# Substitutions in a helical minibinder against a Myosin_tail_1 domain-containing protein

## The starting complex

The starting design is an 82-residue minibinder that lays two helices along a largely helical target, a Myosin_tail_1 domain-containing protein. All structures and binding outcomes described here come from prediction, and none has been measured.

Target sequence, possibly one domain of the protein: MAASSKLEEEQSLVSKLQKQIKDLETRISELEEDLEQERQSRSKSDRTRSELQRELEELSERLDEQGGATAAQIELNKKREAEMAKLKRDLEVFTL

Starting design: MSIREEIRELIEEFERLEDAFFRSSEFFQKAQIEAIYVGERTGISPSELVRAVSEVQEEVADRMIERLKRILERIRELKAEL

In silico complex, binder last:
Amino acid sequence: MAASSKLEEEQSLVSKLQKQIKDLETRISELEEDLEQERQSRSKSDRTRSELQRELEELSERLDEQGGATAAQIELNKKREAEMAKLKRDLEVFTL
Amino acid sequence: MSIREEIRELIEEFERLEDAFFRSSEFFQKAQIEAIYVGERTGISPSELVRAVSEVQEEVADRMIERLKRILERIRELKAEL
Repeated sequence: MAASSKLEEEQSLVSKLQKQIKDLETRISELEEDLEQERQSRSKSDRTRSELQRELEELSERLDEQGGATAAQIELNKKREAEMAKLKRDLEVFTL
Repeated sequence: MSIREEIRELIEEFERLEDAFFRSSEFFQKAQIEAIYVGERTGISPSELVRAVSEVQEEVADRMIERLKRILERIRELKAEL
């Protein structure tokens, strides 16, 4: 096999790998944008739920004489979110 | 499907259901607040309207949390086999 033929094969392989690297870099950039968008959406939802919880607490004080259903719902909301936080920590421990 | 692939799919399912849980929680908190205002405007008991919304939320939230627990248990079982 001539030395120039082996060089051409190596140059073709390098060109193919460079194209694959560029394609991967594009895909990585798209994933990074998607992840940032999801992070922003989650942060907004967290703030909204906190504001709603505060409003429910204020309304519960007004409605206290009507049997405490609103107060019970506020405590249940807190319990559910605390339980979800625990499950997420358990998942994160499993993925280490 | 390999064990590692099955674990990865379960993690993705967990994360999709986690997102759905928080979206659902936001929706139901808005519904609870609206039920109070509707009750005040219409003379229908705010407590009864909140209770009705809460019963639906409780069923939905309990099912989501139970499914999340089953996913975690399955992941734990699969990791023990590695």

The binder's first helix runs from target Leu91 and Met84 to a stripe of target leucines, Leu52, Leu56, Leu59 and Leu63. Its second helix returns past the polar target residues Gln73, Asn77 and Arg80 to reach Leu87 and Phe94. Every substitution is in the binder, and each variant is built from and compared with the best design so far.

## Contacts along the two helices

Y37T shortens a first-helix tyrosine that hydrogen-bonds to target Glu55 and rests against Leu59. Predicted binding is essentially unchanged, and the starting design is retained. Thr37 makes no consistent contact with the target, which suggests that the tyrosine's interactions are dispensable or are offset by small adjustments elsewhere.

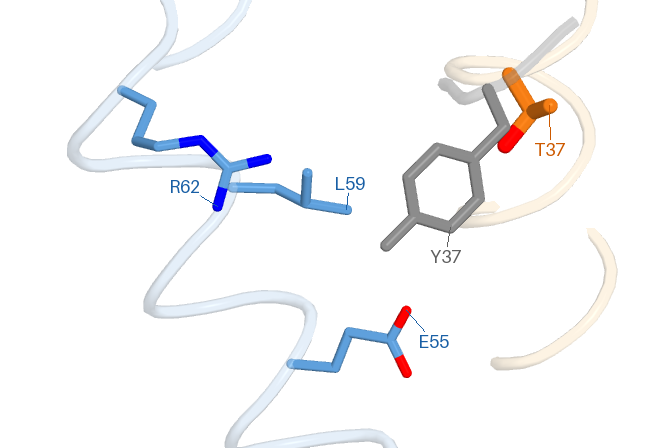
Y37T, with the old side chain in gray, the new one in orange, and target Glu55, Leu59 and Arg62 in blue. Only one of the repeated predictions is pictured each time, with dashes for its possible hydrogen bonds; the description keeps to bonds found in a majority of the models.

V50Q replaces a second-helix valine that grazes target Ala69, Thr70 and Gln73. The result is a large predicted loss, so valine stays. The variant cannot be placed reliably on the target, leaving its contacts unknown. One possibility is that the space here is too tight for a long polar side chain.

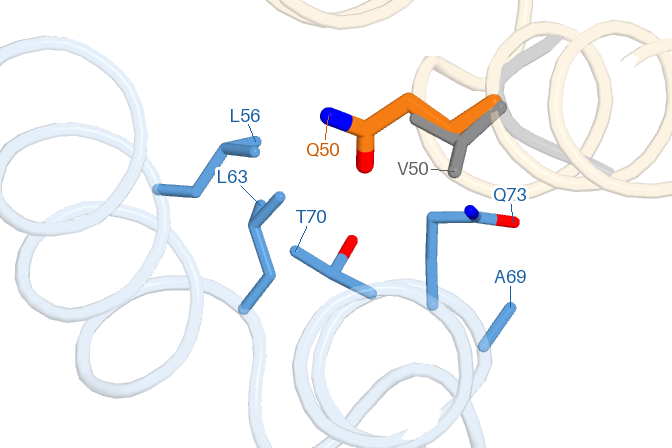
V50Q laid onto the earlier design's pose, with target Leu56, Leu63, Ala69, Thr70 and Gln73.

E58N exchanges a second-helix glutamate lying against target Leu76 for a shorter, neutral amide. It is predicted to strengthen binding and is carried forward. Asn58 hydrogen-bonds to target Gln73 and Arg80 and also leans on the arginine. An amide can both donate and accept hydrogen bonds, which probably suits this polar patch.

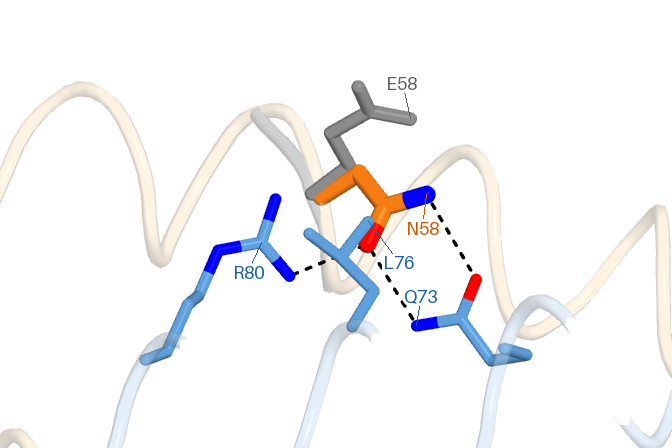
E58N beside target Gln73, Leu76 and Arg80.

Farther along that helix, I65N replaces an isoleucine that now contacts target Arg80. The variant scores level with the E58N design and is not adopted. Asn65 only brushes target Glu83 and Leu87, while binder Leu68 gains contact with Leu87, so neighboring residues may compensate.

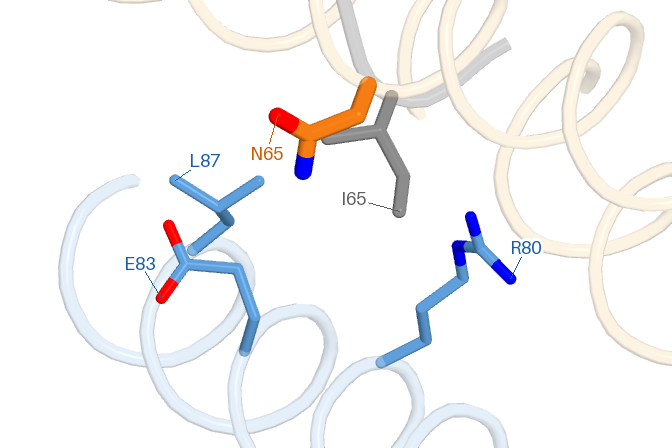
I65N beside target Arg80, Glu83 and Leu87.

I33A/L72M alters both helices. Binder Ile33 sits among target Leu52, Glu55, Leu56 and Leu59, and binder Leu72 among target Leu87, Asp90, Leu91 and Phe94. The pair is predicted to weaken binding greatly and is dropped. No dependable bound arrangement emerges. Alanine may leave a cavity in the leucine stripe, and flexible methionine may fit less snugly than leucine, but their effects cannot be separated.

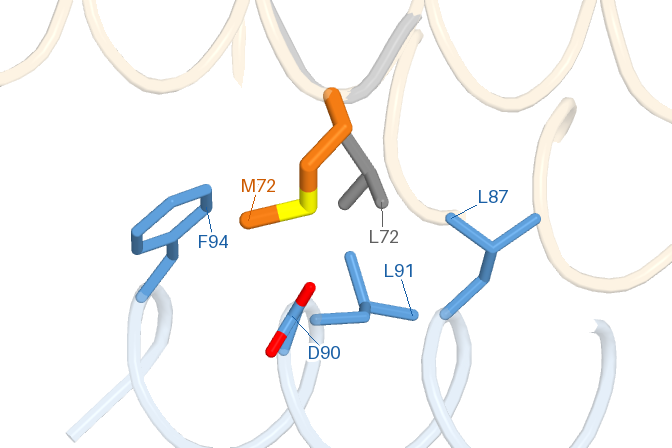
L72M laid onto the earlier design's pose, with target Leu87, Asp90, Leu91 and Phe94.

## The first helix and the turn

F22M removes an aromatic ring that lies against target Arg49 and Glu81. There is no appreciable predicted change, and phenylalanine is kept. Met22 contacts target Arg49 and Met84, although the salt bridge from binder Glu15 to target Lys88 disappears. Another sizable nonpolar side chain can apparently stand in for the ring.

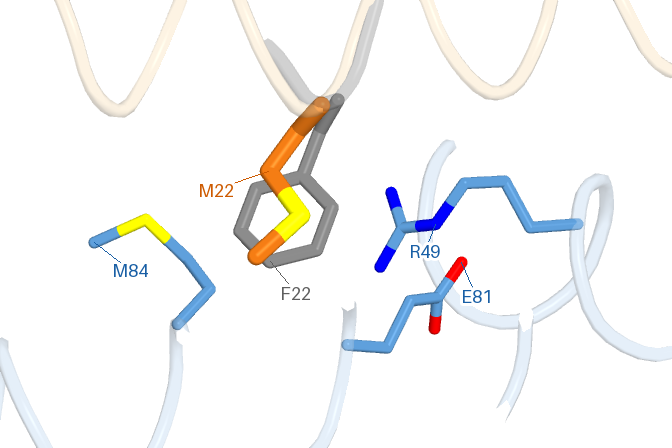
F22M beside target Arg49, Glu81 and Met84.

S25Q/Q32L changes a serine that hydrogen-bonds to target Glu81 and a glutamine that touches target Leu56. This variant scores above the best design so far, and both substitutions join E58N. Gln25 gives up the hydrogen bond and only skims target Arg49, Asn77 and Glu81, whereas Leu32 contacts both target Leu56 and Gln73. Extra nonpolar surface beside the leucine stripe is a plausible cause, though neither substitution is tested alone.

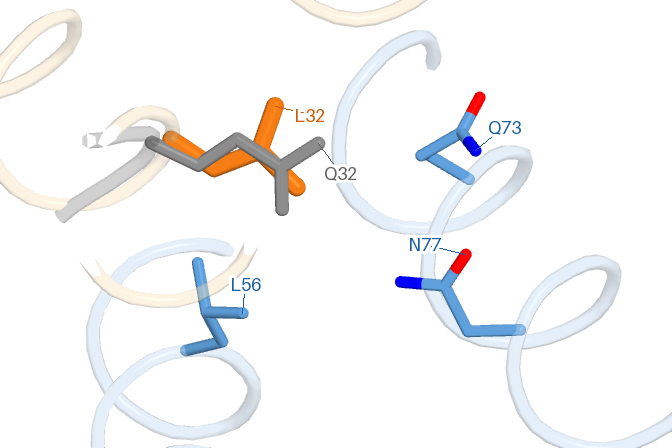
Q32L beside target Leu56, Gln73 and Asn77.

Near the start of the second helix, S47E replaces a serine in marginal contact with target Gln66 and Ala69. Predicted binding holds steady, and serine remains. Glu47 lies against target Gln66, Gly67 and Ala69, hydrogen-bonding to the Ala69 backbone and to Thr70. These additions may be canceled by contacts lost at binder Gln29 and Ser45, or by the cost of stripping water from a carboxylate.

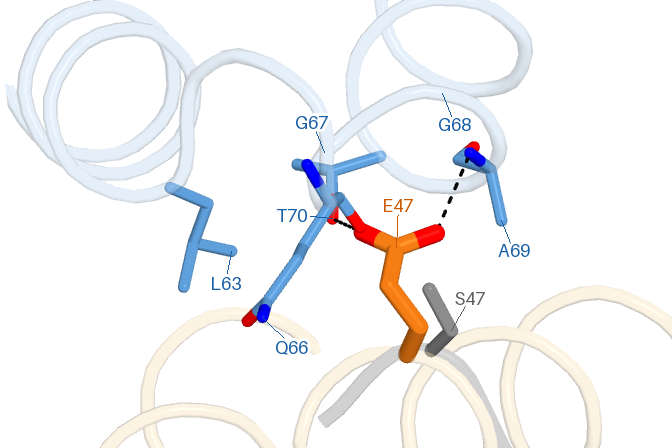
S47E beside target Leu63, Gln66, Gly67, Gly68, Ala69 and Thr70.

In Q29R/P46L, the outgoing glutamine hydrogen-bonds to the backbone of target Arg49 and contacts Arg49, Leu52 and Leu56, while the proline touches target Leu63. The combination gives a predicted loss and is set aside. Arg29 forms a salt bridge with target Glu81 and a hydrogen bond with Gln53, but brings its positive charge close to target Arg49. Binder Leu46 still touches Leu63. Charge repulsion, loss of proline's rigidity beside the turn, or both could be responsible.

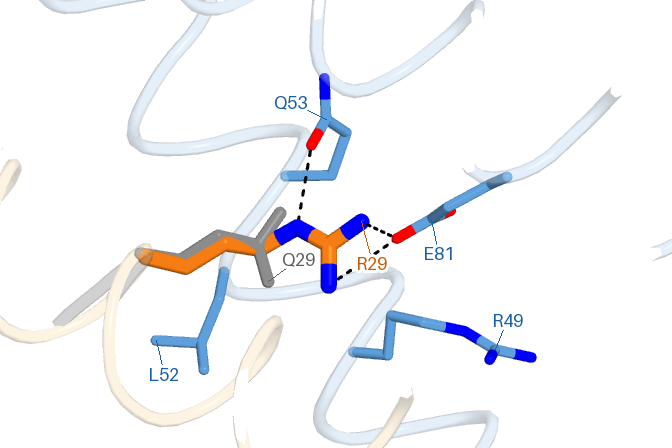
Q29R, with the old binder laid onto the new pose, beside target Arg49, Leu52, Gln53 and Glu81.

F22H/S45H puts histidines in place of binder Phe22, now against target Arg49, Glu81 and Met84, and binder Ser45, a loop residue hydrogen-bonded to target Gln66. It scores far below the best design so far and is discarded. His22 hydrogen-bonds to Arg49 but loses the other partners, and His45 scarcely reaches Gln66. Since methionine is tolerated at position 22, that site may need nonpolar bulk, although the loop substitution could also contribute.

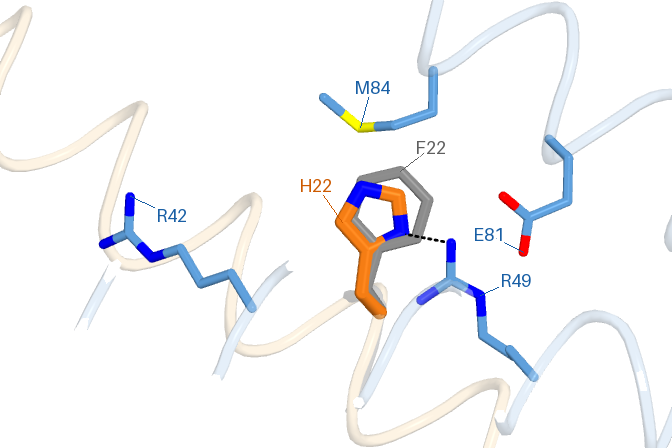
F22H beside target Arg42, Arg49, Glu81 and Met84.

Q29P returns to the glutamine that meets target Arg49, Leu52 and Leu56. Binding is predicted to weaken sharply, and the substitution is not kept. Pro29 makes only glancing contact with target Leu52 and Gln53, and binder Phe22 loses its hold on target Arg49 and Glu81. Proline lacks a backbone amide hydrogen and probably distorts the first helix.

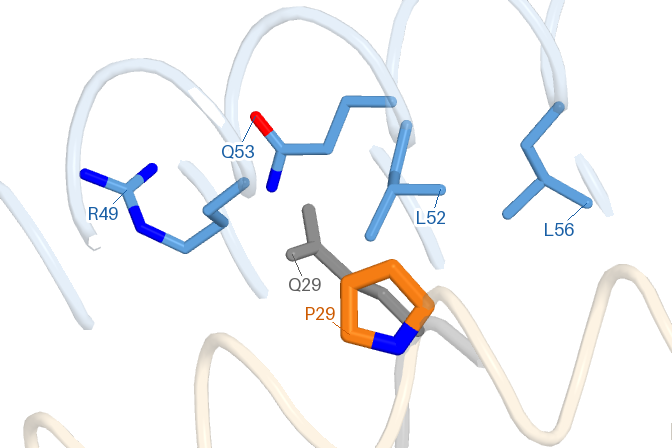
Q29P beside target Arg49, Leu52, Gln53 and Leu56.

## The leucine stripe and the surface around target Thr70

S54E replaces a second-helix serine that nestles against target Gln73 and hydrogen-bonds to it. A large predicted loss follows, so serine is retained. Glu54 still touches Gln73 but lacks the hydrogen bond, and binder Pro46 parts from target Leu63. The longer, charged side chain may push this end of the binder out of position.

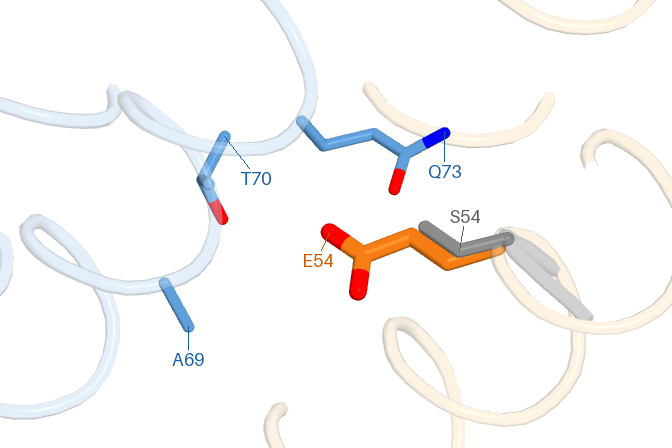
S54E beside target Ala69, Thr70 and Gln73.

I36M substitutes an unbranched side chain for a first-helix isoleucine resting on target Leu59 and Leu63. The variant scores far below the best design so far and is dropped. Met36 reaches the same leucines, but binder Ile33 loses Leu59 and binder Pro46 loses Leu63. A change of shape may unsettle the surrounding residues, though the contacts only partly explain so large an effect.

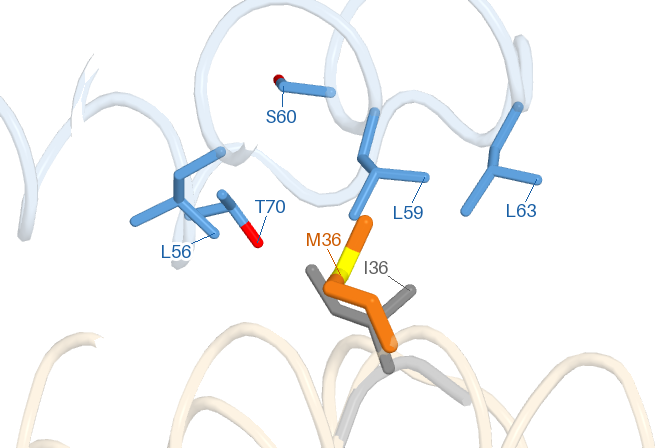
I36M beside target Leu56, Leu59, Ser60, Leu63 and Thr70.

Q29L removes the amide that hydrogen-bonds to the target Arg49 backbone, next to target Leu52 and Leu56. It yields a predicted gain and is carried forward with S25Q/Q32L/E58N. Leu29 lies against target Arg49, Leu52 and Gln53. Leucine favors helices and can cover the nonpolar parts of these side chains without adding charge, which likely outweighs the missing hydrogen bond.

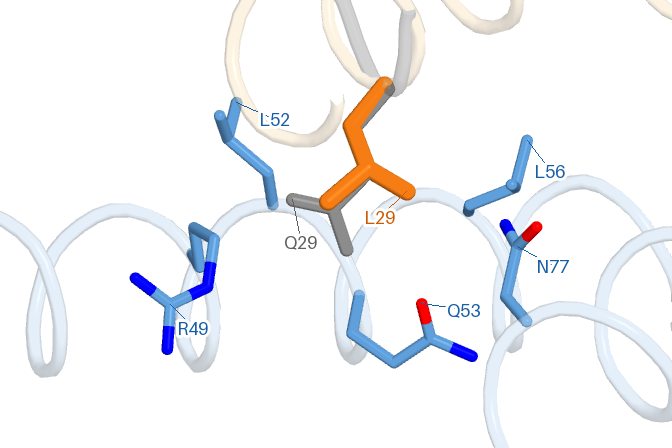
Q29L beside target Arg49, Leu52, Gln53, Leu56 and Asn77.

V50T swaps a methyl for a hydroxyl on the valine, which by now sits against target Ala69 and Thr70. This is predicted to weaken binding, and valine stays. Thr50 keeps only faint contact with Thr70, and binder Leu32 loses target Gln73. Because threonine and valine are similar in size, polarity is the likelier problem, consistent with V50Q.

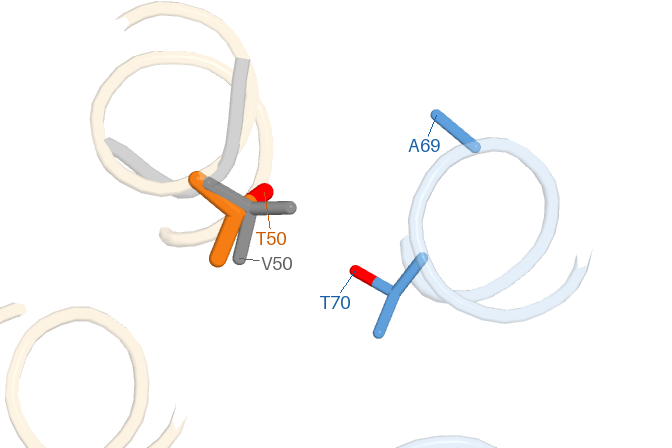
V50T beside target Ala69 and Thr70.

I36N places an amide where isoleucine meets target Leu59 and Leu63. The predicted loss is large, and the variant is not adopted. Asn36 retains only Leu63, and binder Val50 separates from target Thr70. Taken with I36M, this suggests that the site needs both nonpolar character and a shape like isoleucine's.

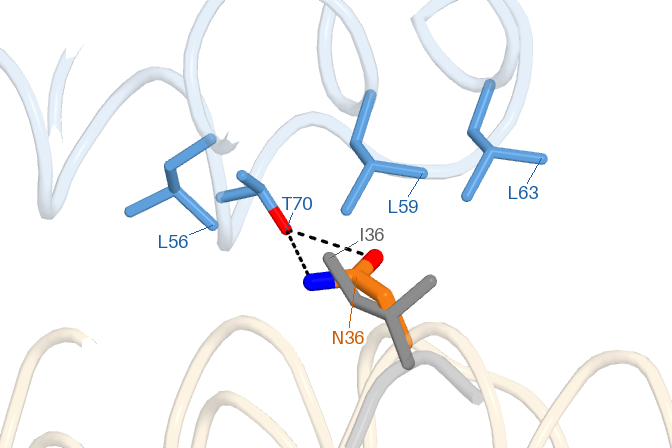
I36N beside target Leu56, Leu59, Leu63 and Thr70.

K30Y/S54F introduces aromatic rings at binder Lys30, which touches target Leu52, and binder Ser54, the hydrogen-bond partner of target Gln73. The pair scores far below the best design so far and is discarded. Tyr30 preserves the Leu52 contact, while Phe54 spreads over target Ala69, Thr70 and Gln73 without the hydrogen bond. Binder Leu32 and Val50 also lose contacts on this surface. Crowding at position 54 would agree with S54E, but a role for K30Y cannot be excluded.

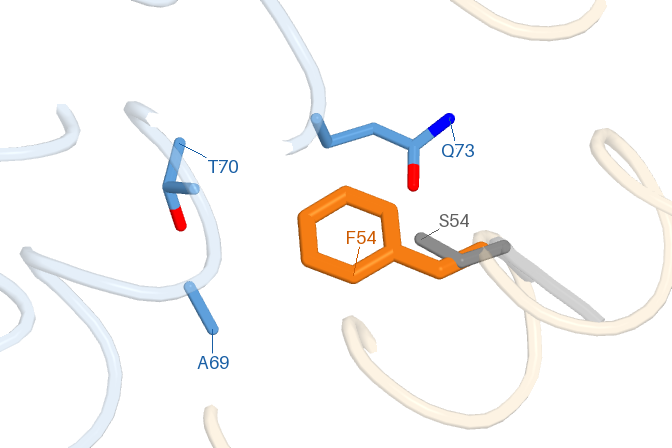
S54F beside target Ala69, Thr70 and Gln73.

## The complete interface

The best design overall is S25Q/Q29L/Q32L/E58N. It is predicted to bind far more strongly than the starting design, and its interface is modeled with confidence.

Final design: MSIREEIRELIEEFERLEDAFFRSQEFFLKALIEAIYVGERTGISPSELVRAVSEVQNEVADRMIERLKRILERIRELKAEL

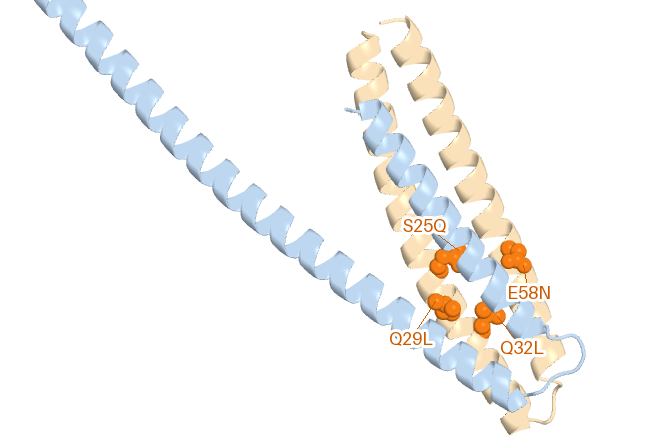
The final complex, with the target in pale blue, the binder in pale orange, and side chains that differ from the start as orange spheres.

Against this target, the predictions favor branched nonpolar side chains along the leucine stripe: binder Leu29 and Ile36, probably joined by Leu32 and Ile33, whose positions are tested only in paired substitutions. Binder Val50 extends this surface to target Ala69 and Thr70. Around target Gln73 and Arg80, the preference is for compact, neutral hydrogen-bonding residues, namely binder Ser54 and Asn58. Binder position 22 accepts phenylalanine or methionine, and positions 37, 47 and 65 tolerate the substitutions tried. At the far end, binder Ile11, Phe14 and Leu72 cover the patch around target Leu91, though their individual contributions are untested.

The predictions disfavor polar residues at binder positions 36 and 50, methionine at 36, a large or charged residue at 54, and proline at 29. With less certainty, they also argue against histidine at 22 and against a positive charge close to target Arg49.